Side-chain variants of a minibinder against Thalassospira MutT

The target is the DNA mismatch repair protein MutT from Thalassospira.

Target sequence: MIGPIFGSPEPGRFYDIQDCAYAVIPDGKGMLGVVRTPKGIMLIGGGIERNETAVDALIRETIEETGRTIRIVSRLGLATQYVNNRAKGKYRLKRAVFFVAEILAKSAKPVDQDHEFLWLPVQDAEQQLVRSFHKWAVQQHVNVTDTLY

Starting minibinder sequence: SKEEEFEKKAEELYKLLEKLLKKAAKGDVDEGIMDEFFKRLKNKAGDSKVWSRVADIIEKYRDRLAFDVKLEVQQRIIEIKEKHFEKIVNQ

Predicted complex (target, then binder):
Amino acid sequence: MIGPIFGSPEPGRFYDIQDCAYAVIPDGKGMLGVVRTPKGIMLIGGGIERNETAVDALIRETIEETGRTIRIVSRLGLATQYVNNRAKGKYRLKRAVFFVAEILAKSAKPVDQDHEFLWLPVQDAEQQLVRSFHKWAVQQHVNVTDTLY
Amino acid sequence: SKEEEFEKKAEELYKLLEKLLKKAAKGDVDEGIMDEFFKRLKNKAGDSKVWSRVADIIEKYRDRLAFDVKLEVQQRIIEIKEKHFEKIVNQ
Repeated sequence: MIGPIFGSPEPGRFYDIQDCAYAVIPDGKGMLGVVRTPKGIMLIGGGIERNETAVDALIRETIEETGRTIRIVSRLGLATQYVNNRAKGKYRLKRAVFFVAEILAKSAKPVDQDHEFLWLPVQDAEQQLVRSFHKWAVQQHVNVTDTLY
Repeated sequence: SKEEEFEKKAEELYKLLEKLLKKAAKGDVDEGIMDEFFKRLKNKAGDSKVWSRVADIIEKYRDRLAFDVKLEVQQRIIEIKEKHFEKIVNQ
């Protein structure tokens, strides 16, 4: 698997490798759709479960986090991030595929009560996203959009 | 239900891992148990709860395992995860 790696492993730790899918969600007017979580500002998405493709997982996560449907537009790329939670003794290596997607009207009630969907200006999202590989995905989207204009 | 069967098979998998690691901690690396564990683990490669639990069990034994045992377990996990990831991101 090819793509940048963010963060670094702690020596001697066994890492739980978690496969994930995330979406960069532009509104076409300089805003990005993101979620506020207890951990901070994040892209919509999460772990890919059994019997799911990456797209299946993203559709499920979007309903759970926002109650909305999502339409995949394109694939941005792959990236990996070490997440070291020393306080809980949890060491994760998150491997993710990133998509550009369009969020649609509400179709269900969100399951995740502590998540709030919001629109942020692209530059604010880039600064406020807590995960380095999420920031990277936004930057890839910005680079592609700038090239097309 | 299918969910109950999945959870039952997952619990059997965790018990098999515990057996493998308890023996390995005493210097007895049972290759038959190791091969069976990884064979069954392949069938559950897509479940994040299974992987998280497997990681927790291995961490429990981390300081009692010989270095070469830790390397072999990690390498076999990486191989499974890489093949699975390629399948789910290319569809």

All structures and effects on binding described here are a prediction model's judgement of the interface, and none is measured.

The first mutant combines A55V in binder helix 3 with K81Y in helix 4. Neither original residue has assignable contacts, because the model cannot place the starting design reliably. The mutant ranks lower, leaving the start as the current lead. Its placement is also uncertain, so no contact explains the drop.

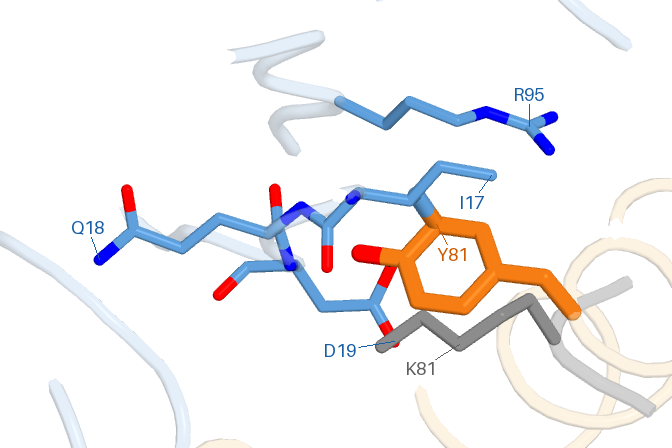
K81Y near target Ile17, Gln18, Asp19 and Arg95, with the old side chain gray, the new one orange and target residues blue. Dashes in these pictures mark polar contacts in a single prediction; a bond that most other predictions lack is treated as absent in the text.

F6Y adds a hydroxyl to Phe6 in helix 1, which likewise has no defined partner. Predicted affinity rises sharply, and this mutant becomes the current lead. The binder now adopts a credible pose, with Tyr6 against target Arg50. A ring with a polar edge may suit the exposed guanidinium group better than phenylalanine does.

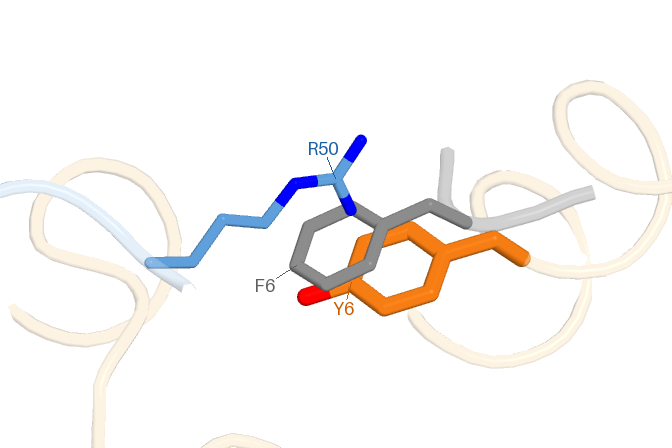
F6Y beside target Arg50.

On this background, E3Y replaces a glutamate paired with target Arg50, while I88L alters a residue that contacts target Asp19 and Ile48 and shares a backbone hydrogen bond with Ala54. The pair ranks far lower. Tyr3 finds no stable partner, and Leu88 keeps the packing without the hydrogen bond. Either loss could be responsible.

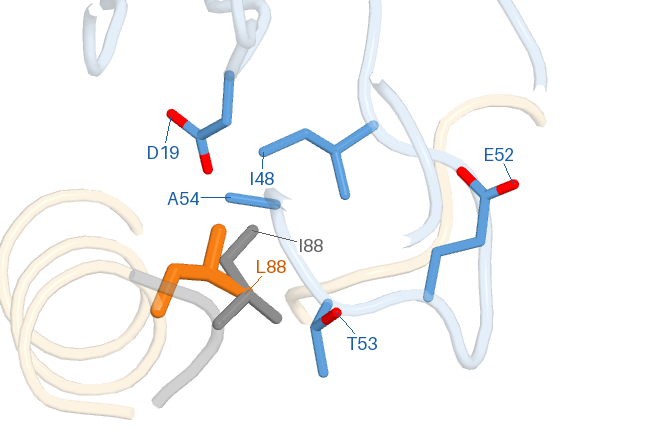
I88L among target Asp19, Ile48, Glu52, Thr53 and Ala54.

E82Q neutralizes a helix 4 glutamate that forms a salt bridge with target Arg95. Predicted affinity falls. Gln82 still hydrogen-bonds to the arginine, and since the two side chains are similar in size, the missing charge is the likely cause.

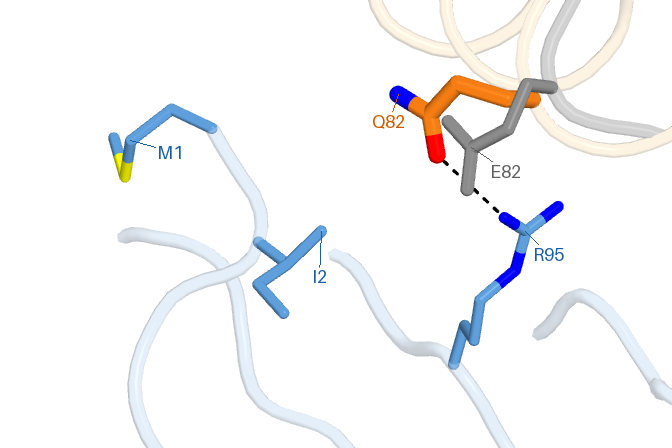
E82Q with target Met1, Ile2 and Arg95.

G46Q changes a loop glycine whose backbone bonds to that of target Arg50, and F85Y changes a helix 4 ring lying against target Met1, Asp19 and Arg95. By the model, this mutant is less likely to bind. It docks differently, with neither new residue steadily engaged. Reduced loop flexibility or the added hydroxyl might disfavor the earlier arrangement.

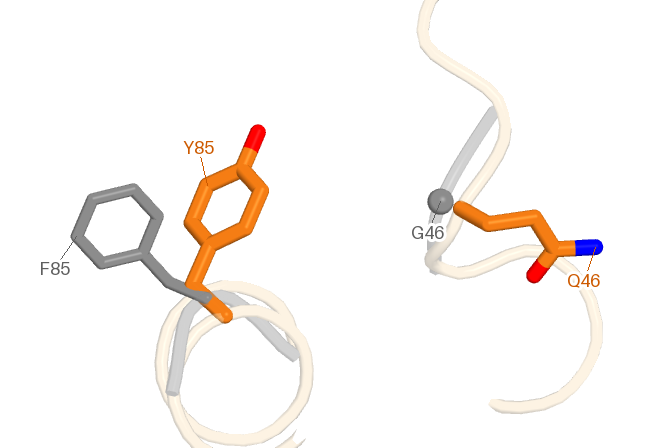
F85Y and G46Q, with the old binder overlaid on the new pose.

D47V replaces a loop aspartate resting on target Arg50, while E82D shortens the partner of target Arg95. The mutant ranks lower. Both positions keep those contacts, and binder Ser52 gains a hydrogen bond to target Asp16, but binder Glu3 loses its salt bridge to Arg50. Poorer charge pairing there is plausible, although the two mutations cannot be separated.

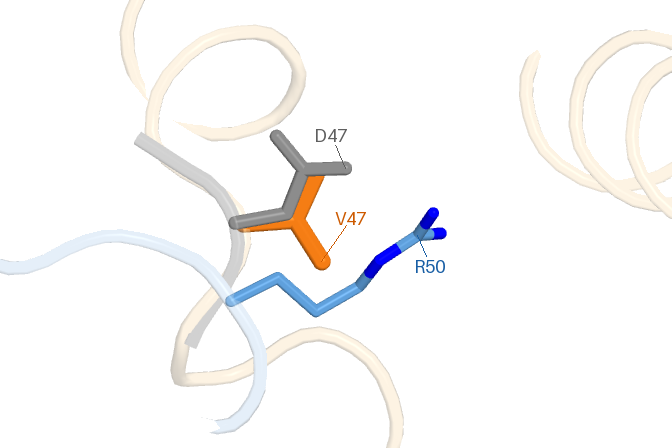
D47V beside target Arg50.

E82W and F85V together alter the glutamate paired with target Arg95 and the ring covering target Met1, Asp19 and Arg95. Predicted affinity falls steeply. No reliable pose remains, perhaps because the patch loses both its complementary charge and its shape.

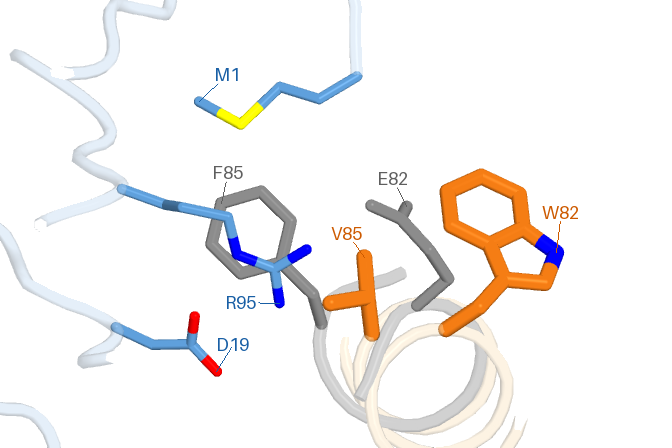
F85V and E82W overlaid on the earlier pose, near target Met1, Asp19 and Arg95.

In helix 3, S52Q lengthens a serine that grazes target Asp16, and D56N neutralizes an aspartate paired with target Lys90. The model finds binding much less likely. It cannot place this mutant with confidence, so crowding and lost charge are only possible explanations.

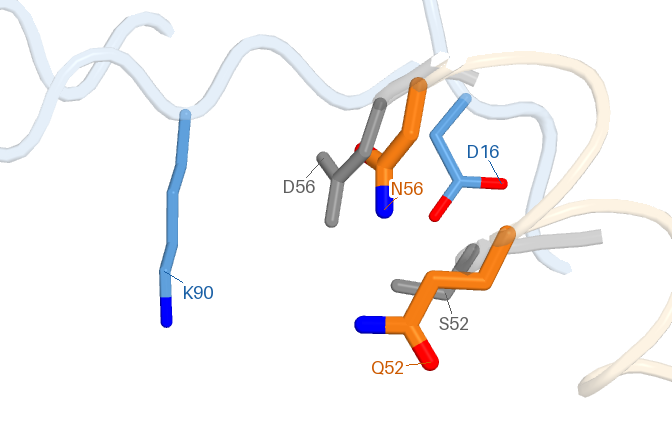
S52Q and D56N with target Asp16 and Lys90.

D47Y puts an aromatic ring where binder Asp47 leans on target Arg50. This mutant ranks far below the current lead. Its pose is unresolved, which suggests that a small acidic residue fits this loop better than a bulky neutral one.

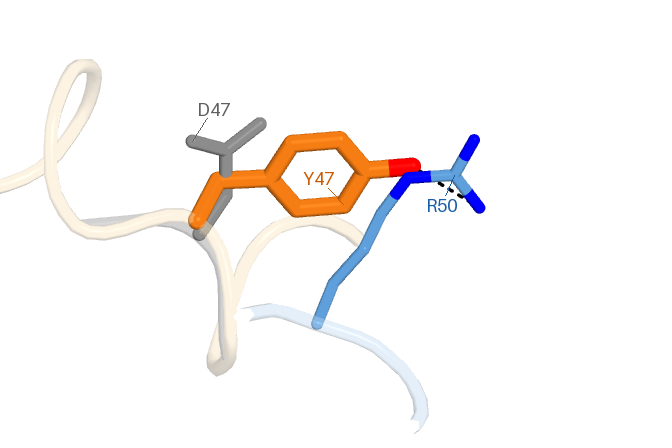
D47Y near target Arg50.

F85M exchanges the ring against target Met1, Asp19 and Arg95 for a flexible hydrophobic chain. Predicted affinity falls. The binder sits differently and Met85 has no lasting contact, so hydrophobicity alone seems insufficient to replace the flat phenyl surface.

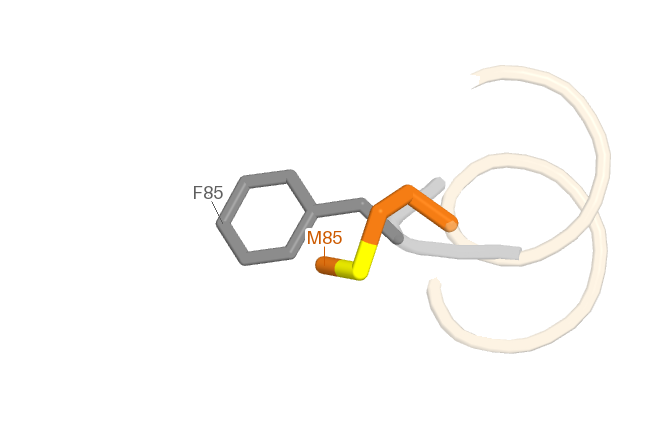
F85M, with the old binder superimposed on the new pose.

I58A trims a helix 3 residue touching target Phe14, while I78Q makes polar a helix 4 residue that skims target Ile17. The result ranks lower. In an altered pose, Ala58 is disengaged and Gln78 only brushes target Thr53. Both mutations remove nonpolar surface, which probably helped to position the helices.

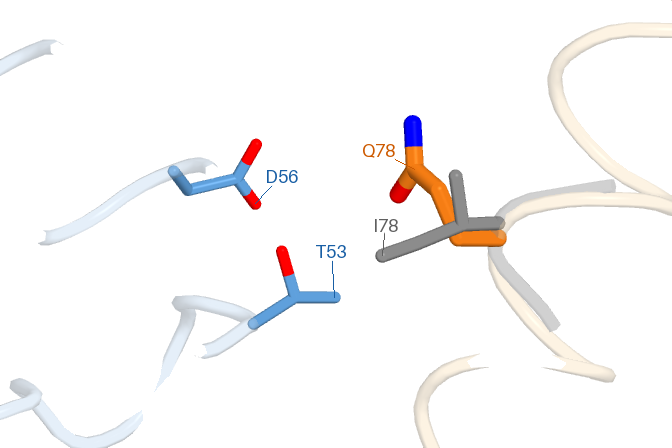
I78Q near target Thr53 and Asp56, with the old binder overlaid on the new pose.

I58M and I77L change isoleucines in helices 3 and 4 that both contact target Phe14. Predicted affinity rises greatly, and both mutations join F6Y in the current lead. Met58 stays on Phe14, whereas Leu77 just reaches target Ile17. Binder Ser48 and Ser52 gain hydrogen bonds to target Gln18 and Asp16, respectively, and binder Trp51 meets Ile17. In exchange, binder Ala55, Asp56 and Arg62 give up their respective contacts with target Phe14, Lys90 and Gly12. Removing branching next to the backbone may let the helices seat better, but neither mutation can be credited alone.

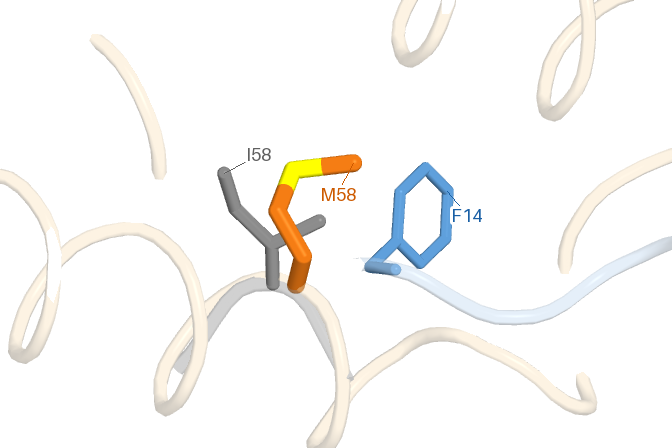
I58M against target Phe14.

L65M alters a loop leucine that lies against target Phe14 in the new lead. The mutant ranks far lower. Met65 instead makes a backbone hydrogen bond with target Arg95, binder Ile78 leaves target Ile17 and Leu93, and binder Asp47 loses a salt bridge to target Arg50. These scattered changes suggest that leucine's shape helps keep the whole interface in register.

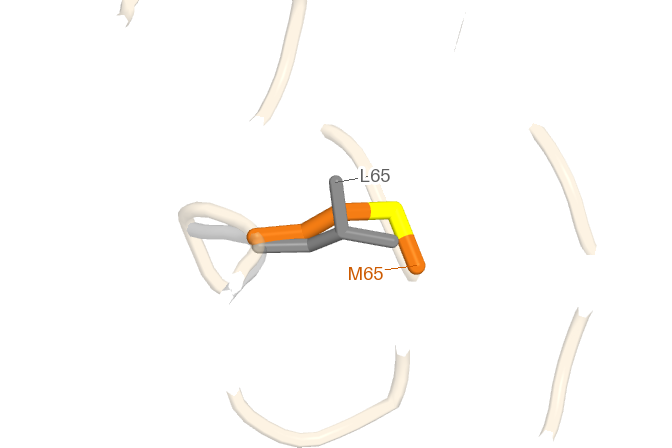
L65M, with the old binder laid over the new pose.

S52K replaces a serine hydrogen-bonded to target Asp16 and Gln18, and K81W replaces a lysine that touches target Ile17 and pairs with Asp19. Binding becomes far less likely, by the model. Lys52 merely rests on Asp16, while Trp81 hydrogen-bonds to Asp19 and spreads over target Ile17, Thr80 and Leu93 through Arg95. Binder Leu71 and Gln74 gain contacts, but Ser48, Ala55 and Leu65 lose some. The broader packing apparently fails to compensate for the displaced interactions.

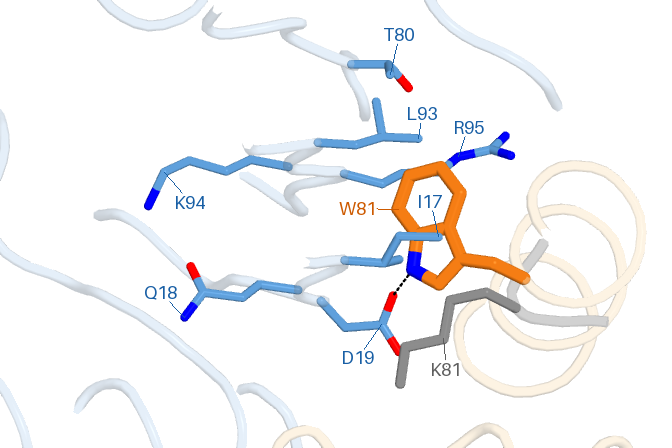
K81W amid target residues including Ile17, Asp19, Thr80, Leu93 and Arg95.

E86L makes hydrophobic a helix 4 glutamate in only glancing contact with target Ile2. Predicted affinity falls sharply. The binder docks differently, leaving Leu86 without a steady partner. The slight original contact does not explain so large an effect.

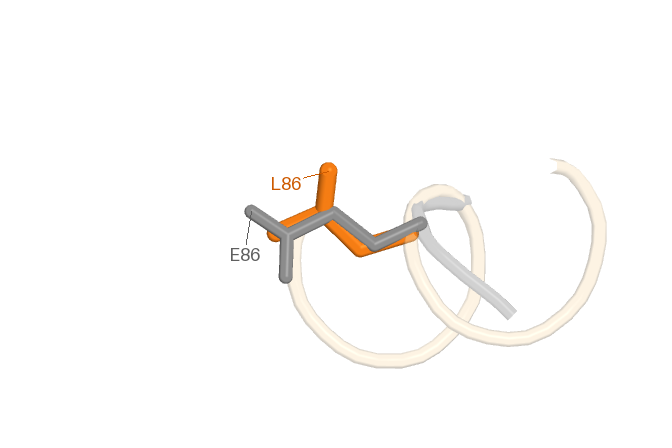
E86L, with the old binder aligned to the new pose.

D47Y is next applied to the current lead, where Asp47 both touches target Arg50 and forms a salt bridge with it. The mutant ranks lower. Tyr47 retains only the packing. Binder Arg62 gains contact with target Gly12, but Tyr6, Ser48 and Lys81 of the binder each lose an interaction. A preference for negative charge here would fit all the variants at position 47.

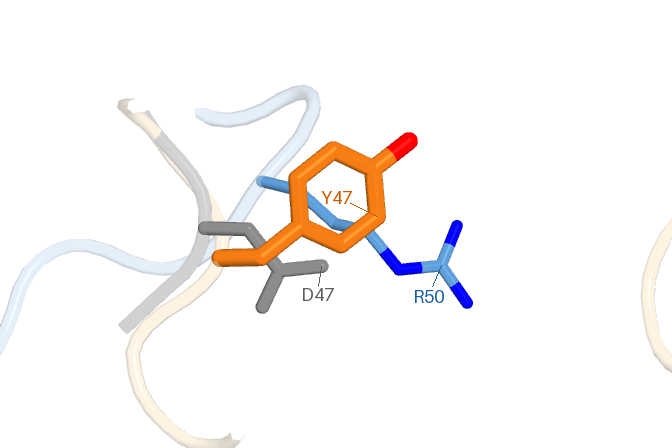
D47Y next to target Arg50.

Y6N removes the ring lying on target Arg50, while M58I restores isoleucine at a position contacting target Phe14. A large fall in predicted affinity follows. The pose shifts, neither new residue holds a contact, and binder Asp47, Ser48 and Trp51 lose interactions with target Arg50, Gln18 and Ile17, respectively. This is consistent with roles for Tyr6 and Met58, without showing which matters more.

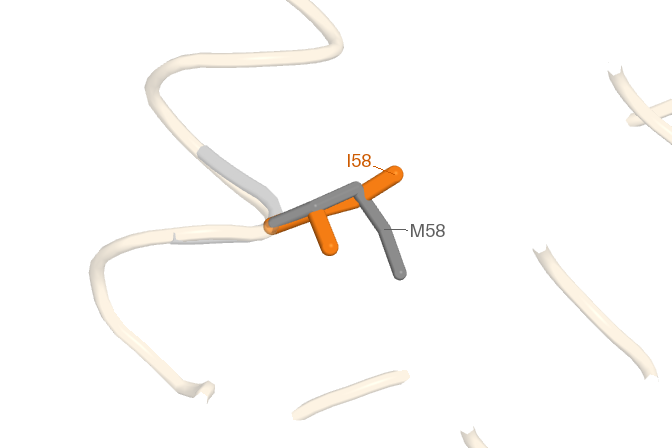
M58I, with the old binder overlaid on the new pose.

The best design overall carries F6Y, I58M and I77L, ranks far higher than the start and has a confidently predicted interface.

Final sequence: SKEEEYEKKAEELYKLLEKLLKKAAKGDVDEGIMDEFFKRLKNKAGDSKVWSRVADIMEKYRDRLAFDVKLEVQQRLIEIKEKHFEKIVNQ

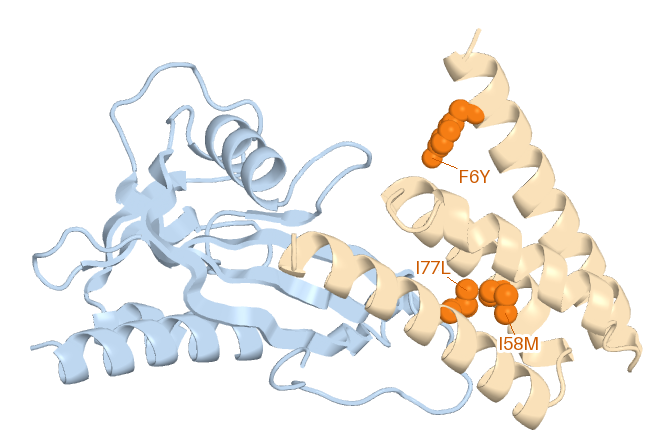
The final complex, with the target pale blue, the binder pale orange and side chains that differ from the start as orange spheres.

The predictions favor a binder that surrounds target Phe14 with nonpolar side chains, here Met58 and Leu65, and covers target Ile17 with Trp51 and Ile78, with Leu77 nearby. They also favor phenylalanine at binder position 85, which lies across target Asp19, Leu78 and Arg95 through Val97. Around this packing, target Arg50 is best served by binder Tyr6 and the acidic Asp47, and target Arg95 by Glu82, although that pair packs without a salt bridge in the final model. The binder's basic Lys81 complements target Asp19, and its small, polar Ser48 and Ser52 hydrogen-bond to the target strand bearing Asp16 and Gln18.

The model disfavors tyrosine at binder position 47, neutral replacements for Glu82 or Glu86, and methionine in place of Leu65 or Phe85. With less certainty, because the mutations come in pairs, it also argues against enlarging Ser52, making Lys81 aromatic or stripping nonpolar surface from positions 58 and 78.